How does a nanobody hold on to a surface where greasy side chains, charged groups and open stretches of backbone lie side by side? That is the problem posed by this site, built from helices and loops, on a DSBA-like thioredoxin domain-containing protein from Actinoalloteichus. Every structure and binding outcome here is a computational prediction, and none comes from an assay.

Target sequence: MIEQTAADVPTDRGATSTLDVEIWFDFACPWCWIGARRWDAALARFAHADRVQTRWRSFELRPGYAGTPPRLLVEIMREDWAMDEATVTEILERIRSEGNTEGLQLRPESVRPVSTLDAHRLTQAAVEHGVGDAVRESLFTAYQRDLADLADRDLLTELAAAAGLDRAVAAQLWRTDAYSDVVHTEHARAAEVGATAVPAYRIGGGTHSGSLATEELLELLEEAWRARSSIPG

Starting nanobody: QVQLVESGGGLVQAGGSLRLSCAASGYTLLIYNMGWYRQAPGKERELVAGIFSADGFTYYADSVKGRFTISRDNAKNTVYLQMNSLKPEDTAVYYCAARLYYDPNYAYWGQGTQVTVSS

The predicted pose of the binder on its target:
Amino acid sequence: MIEQTAADVPTDRGATSTLDVEIWFDFACPWCWIGARRWDAALARFAHADRVQTRWRSFELRPGYAGTPPRLLVEIMREDWAMDEATVTEILERIRSEGNTEGLQLRPESVRPVSTLDAHRLTQAAVEHGVGDAVRESLFTAYQRDLADLADRDLLTELAAAAGLDRAVAAQLWRTDAYSDVVHTEHARAAEVGATAVPAYRIGGGTHSGSLATEELLELLEEAWRARSSIPG
Amino acid sequence: QVQLVESGGGLVQAGGSLRLSCAASGYTLLIYNMGWYRQAPGKERELVAGIFSADGFTYYADSVKGRFTISRDNAKNTVYLQMNSLKPEDTAVYYCAARLYYDPNYAYWGQGTQVTVSS
């Protein structure tokens, strides 16, 4: 393994350096899937998109949650959160409506929370094998649209294989605790950078939490790009 | 653990305004939503307003729509309730609450702040 640079990491002294972006997400988060679409749309309009390095960071909305016995999210909203039917209906319709604007068929009335730890571990492995984006999209689709159990390792293996990840990689993953520490480290880092919700976007050294419109994401990209050009070199 | 600290209550004339604040500390990333509830003497606690962490969506009880506004300052982990055009029937103890993604049975409540609207 050849070290890329000497003790002094190369500084990009010109206007050729990359803009690093971190995005925290969970598969259980419908706004994260909507946010992924809006992020893609913002990049498509950004003149310097080829200079943007997007790194997707794991976050668990429900760390340590086993999902047994299974409960519908709407049951939790009604029974444990004491929301009336009108409020629940309005929230679900907003999620469904916003998803539709991005071509997503969200089914929030029917989701059952489960552990997403193994789904995140699988996605970390997929990134290292060059199919991270495809696997992430497959797992979002499976959970949010198809109401699949993302804690089911056999299902995860098949979904990832359909998205291009060798089944042997998933099989080896299930025999170990590989990437659990990475998932937990990325989860903890969200709070360290000031995130207060997911999706969270770290762009140009600033952290922006929650669902953002395509125009807002584009503005943040343009602002961050201008700010980097003020650095000498 | 999530801890909630309320402030901003007091005595105000009908038609006046108050702003309540609720500062959250601890594991705030697990909070799904925050809300304001109120309880008048002899009545059950009722929802006033709520705000979702992920998208900032707000919702209100019918009795306060158009008069109250809930907002959140993410940098300070603080939720505000701006109360305008106050009426004597708004008199109550106001409570801030936070609901967690992981276990909704661990909803956290502030101690409450008194709002009194004189005619």

Numbering runs sequentially along each chain, not by an antibody scheme. Each variant is made from and compared with the reference, the best design so far.

Q: In which direction, if any, does F57→Y in the binder's CDR2 move binding?

A: Upward: predicted binding improves. The ring still lies against target E90, I91 and R94, and its new hydroxyl hydrogen-bonds to E90. Adding a polar bond while keeping that packing probably explains the gain, although binder P104 loses contact with target W81. This variant becomes the reference.

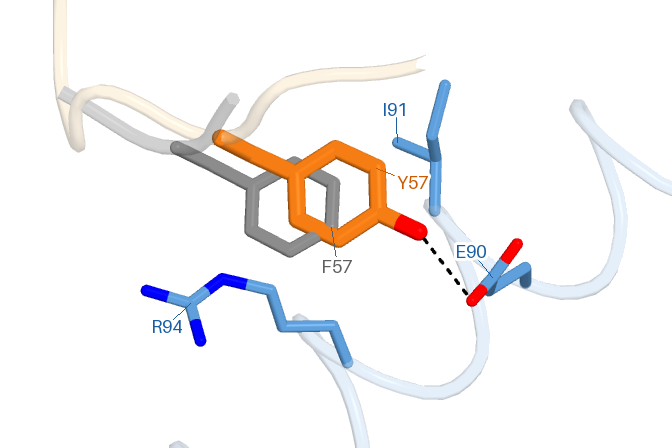
F57→Y beside target E90, I91 and R94, with the old side chain gray, the new one orange and target residues blue. Dashes in these pictures mark polar contacts in a single prediction; some don't hold up in repeat predictions, and the text doesn't count them.

Q: Would L29→R in CDR1, Y57→L in CDR2 and Y102→G in CDR3 tighten or loosen the grip?

A: Loosen it greatly, the prediction says. In the reference, binder L29 sits in a largely nonpolar target patch of F59, A190, A191 and A195 to A197, while Y57 bonds to target E90 and Y102 to target R62. The variant cannot be placed reliably, so its contacts are unknown and no single swap takes the blame. The reference stays.

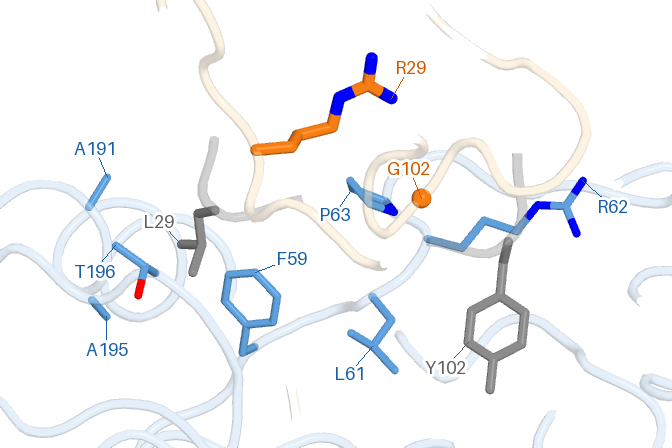
Y102→G and L29→R laid onto the reference pose, near target F59, R62 and A191.

Q: Will L29→M, with Y102→P and D103→T in CDR3, let the binder engage more strongly?

A: No, it is expected to engage less strongly. Binder D103 only grazes target R62 in the reference, whereas Y102 rests on target R62 and P113. Proline may restrict the loop's shape, but with three swaps and no dependable pose, that is conjecture. None is kept.

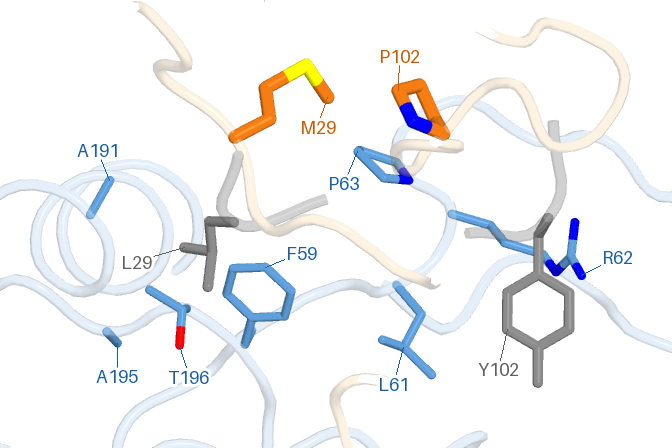
L29→M and Y102→P near target F59, R62 and A191.

Q: What do L30→F in CDR1 and Y102→S and N105→S in CDR3 do to binding?

A: They enhance predicted binding. Where binder L30 reaches only target F59, F30 also covers A195, T196 and A197, while its neighbour L29 withdraws from part of that patch. Binder S102 trades the tyrosine's contacts for a backbone-to-backbone hydrogen bond with target L61. Binder S105 now meets target D80, and P104 gains a backbone hydrogen bond to target W81. The credit cannot be divided, and all three swaps carry forward.

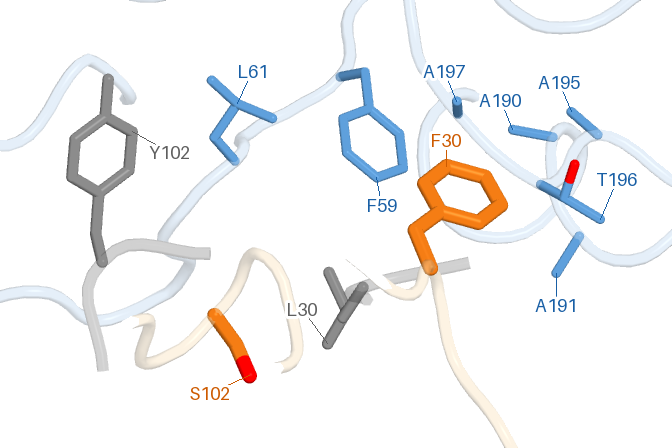
L30→F and Y102→S with target F59, L61 and A195 to A197.

Q: For the F52→A variant in CDR2, which way does binding shift?

A: Steeply downward: computed binding deteriorates. Binder F52 rests against target W81 and I91, whereas alanine makes no lasting contact, presumably because a methyl group cannot span these hydrophobic side chains. Binder S105 also slips off target D80. F52 stays.

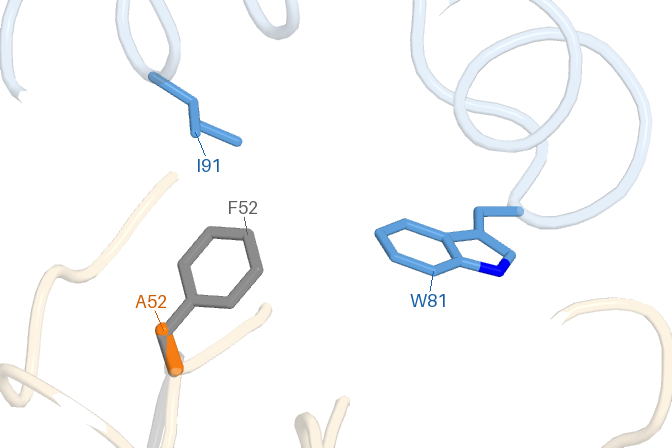
F52→A beside target W81 and I91.

Q: Would S102→F in CDR3 tighten or loosen the hold?

A: Loosen it sharply, by prediction. Binder S102 pairs its backbone with target L61, and the variant has no trustworthy pose. A ring may not fit this arrangement of the loop, though earlier designs accommodate tyrosine here, so bulk alone is an incomplete explanation. S102 stays.

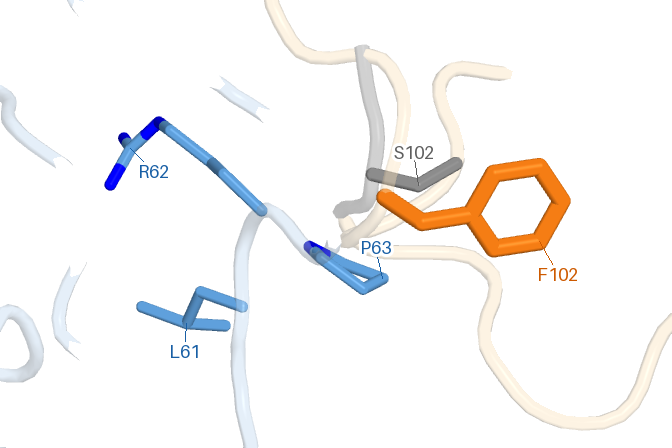
S102→F near target L61, R62 and P63.

Q: Will F52→I let the binder engage the target more strongly?

A: No, less strongly in the model. Isoleucine fails to keep the ring's contacts with target W81 and I91. Binder P104 also loses its bond to target W81, and S105 its contact with target D80. Hydrophobicity alone seems insufficient without the ring's reach or flat face. The swap is dropped.

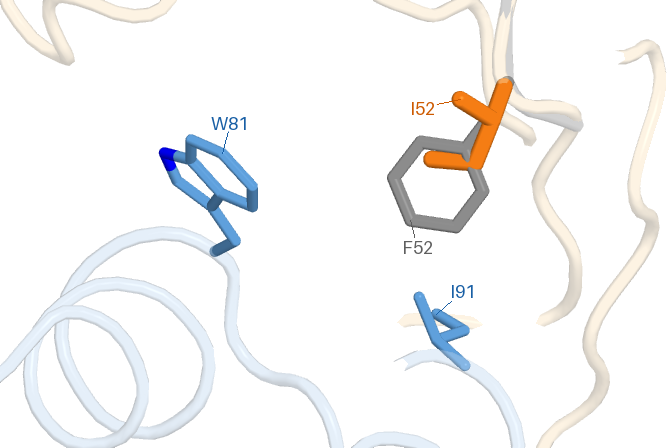
F52→I beside target W81 and I91.

Q: What does S53→R in CDR2 do to binding?

A: It severely impairs predicted binding. Binder S53 just brushes target A197, so there may be little room for a long, charged side chain. The variant's placement is too uncertain to confirm this. The reference is unchanged.

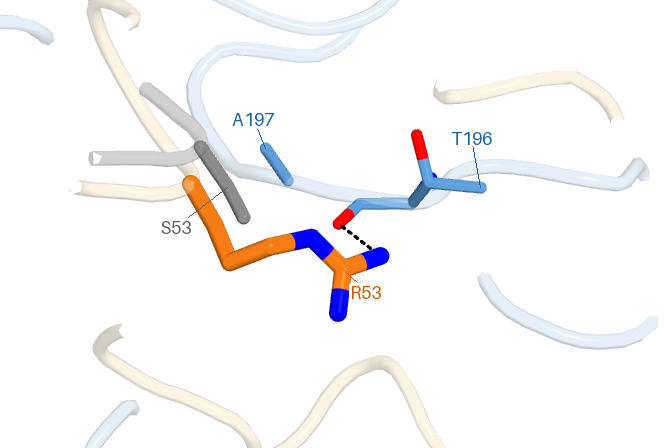
S53→R near target T196 and A197.

Q: In which direction do F30→L, Y57→F and S102→D, one in each CDR, move binding?

A: Downward: modelled binding deteriorates. Binder L30 still covers the patch around target F59, but F57 cannot hydrogen-bond to target E90. Binder D102 bonds to target H187 in place of the backbone link to L61. The lost bonds may outweigh the gains, which include binder Y101 settling against target F59 and V198. None of the swaps is kept.

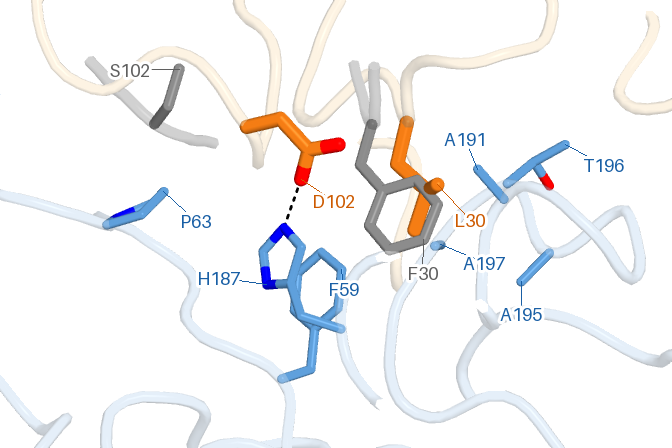
F30→L and S102→D with target F59, H187 and A195 to A197.

Q: Would P104→F in CDR3 tighten or loosen the grip?

A: Tighten it, according to the prediction. Proline lies against target R62, whereas phenylalanine reaches L73 and I76 on a target helix and keeps the backbone bond to W81. Covering those nonpolar side chains is the likely benefit. This variant becomes the reference.

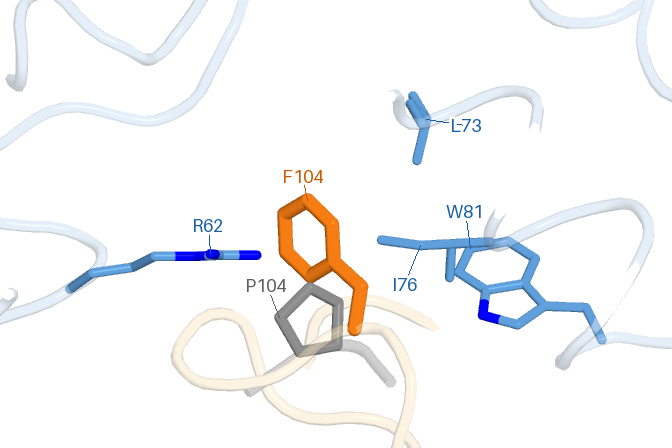
P104→F among target R62, L73, I76 and W81.

Q: Will S105→F in CDR3 let the binder engage more strongly?

A: No, it is predicted to engage far less strongly. The ring keeps contact with target D80 and adds Y65, but binder F52 parts from target W81, and binder R99 loses its bond to the backbone of target D80. Bulk here appears to disturb the surrounding interface. S105 stays.

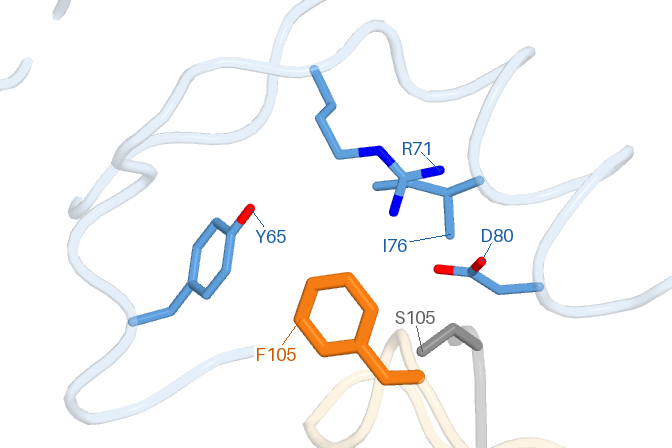
S105→F among target Y65, R71, I76 and D80.

Q: What do L29→R and Y32→D in CDR1, with F104→L in CDR3, do to binding?

A: They enhance computed binding. Binder L29 has no stable contact by now, while R29 touches target A191. Binder D32 largely gives up the tyrosine's contact with target W81, but L104 lies against target I76 and W81 and retains the backbone bond. Elsewhere, binder F30 and Y101 gain hydrogen bonds to the backbone of target T196 and V198, respectively. These may contribute, though no swap is isolated. All three carry forward.

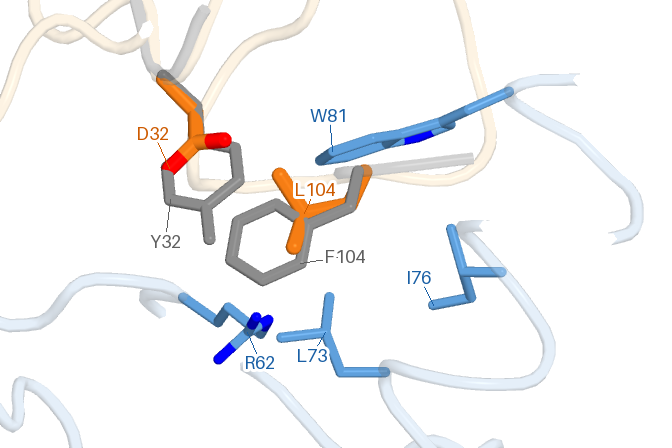
F104→L and Y32→D near target L73, I76 and W81.

Q: With Y59→S in CDR2 and Y101→R and S105→G in CDR3, which way does binding go?

A: Far downward: predicted binding deteriorates. In the reference, binder Y59 covers target M83, T87 and I91, and Y101 covers target F59, L61, A197 and V198. Binder S105 hydrogen-bonds to target R71 and D80. Removing both rings and the serine hydroxyl plausibly undermines these contacts, but no reliable pose shows which loss matters. The reference stands.

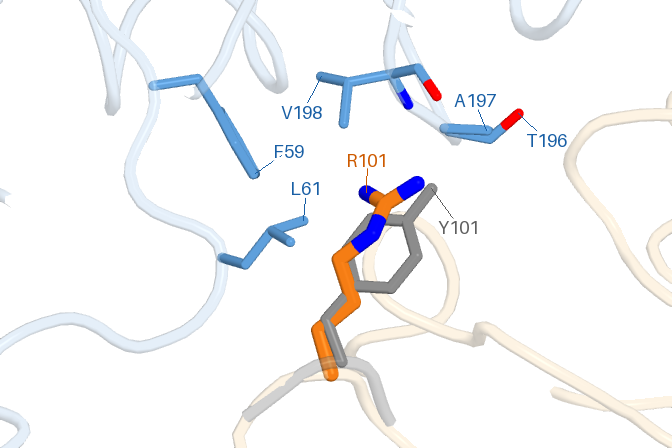
Y101→R laid onto the reference pose, near target F59, L61, A197 and V198.

Q: Would F52→L in CDR2, with R99→I and Y106→K in CDR3, tighten or loosen the hold?

A: Neither, likely: predicted binding is about the same. Binder L52 only skims target I91, and I99 stays on target W81 but loses the bond to D80. Position 106 has no lasting contact either way. New framework contacts, binder Y37 with target A82 and binder L47 with target T87, may offset the losses. The reference is retained.

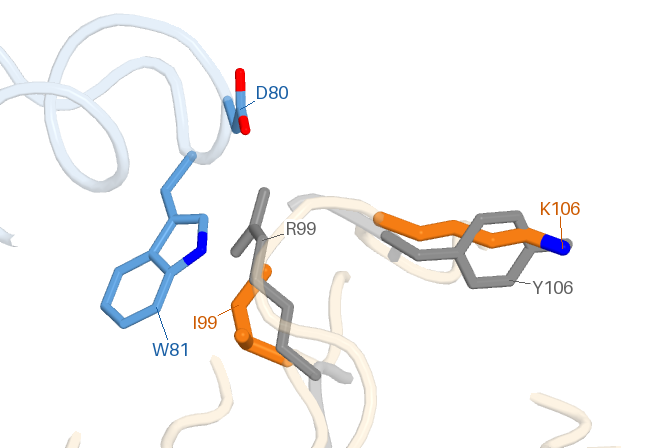
R99→I and Y106→K with target D80 and W81.

The best design overall carries L29→R, L30→F, Y32→D, F57→Y, Y102→S, P104→L and N105→S. It is predicted to bind far better than the start, and its interface is modelled with confidence.

Final sequence: QVQLVESGGGLVQAGGSLRLSCAASGYTRFIDNMGWYRQAPGKERELVAGIFSADGYTYYADSVKGRFTISRDNAKNTVYLQMNSLKPEDTAVYYCAARLYSDLSYAYWGQGTQVTVSS

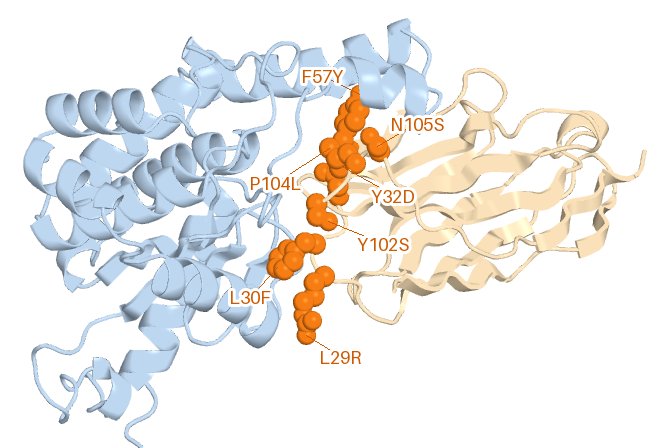
The final complex, with the target pale blue, the binder pale orange and side chains that differ from the start as orange spheres.

The predictions favor a binder that covers this target's nonpolar patches and hydrogen-bonds along their edges. Binder F30 and Y101 lay rings against target F59 and the loop from A195 to V198, bonding to that loop's backbone. Around target W81, phenylalanine is preferred at binder position 52, and a sizeable hydrophobe, leucine or phenylalanine, at 104. Binder Y57 and Y59 cover the helix bearing target I91, with the Y57 hydroxyl reaching target E90. Binder A54 bonds to the backbone of target S211 and D55 forms a salt bridge with target R94, though neither is tested by a swap.

The predictions also favor serine at binder positions 53, 102 and 105. They argue against arginine at 53, phenylalanine at 102 or 105, alanine or isoleucine at 52 and, less certainly, removing the rings at 59 and 101.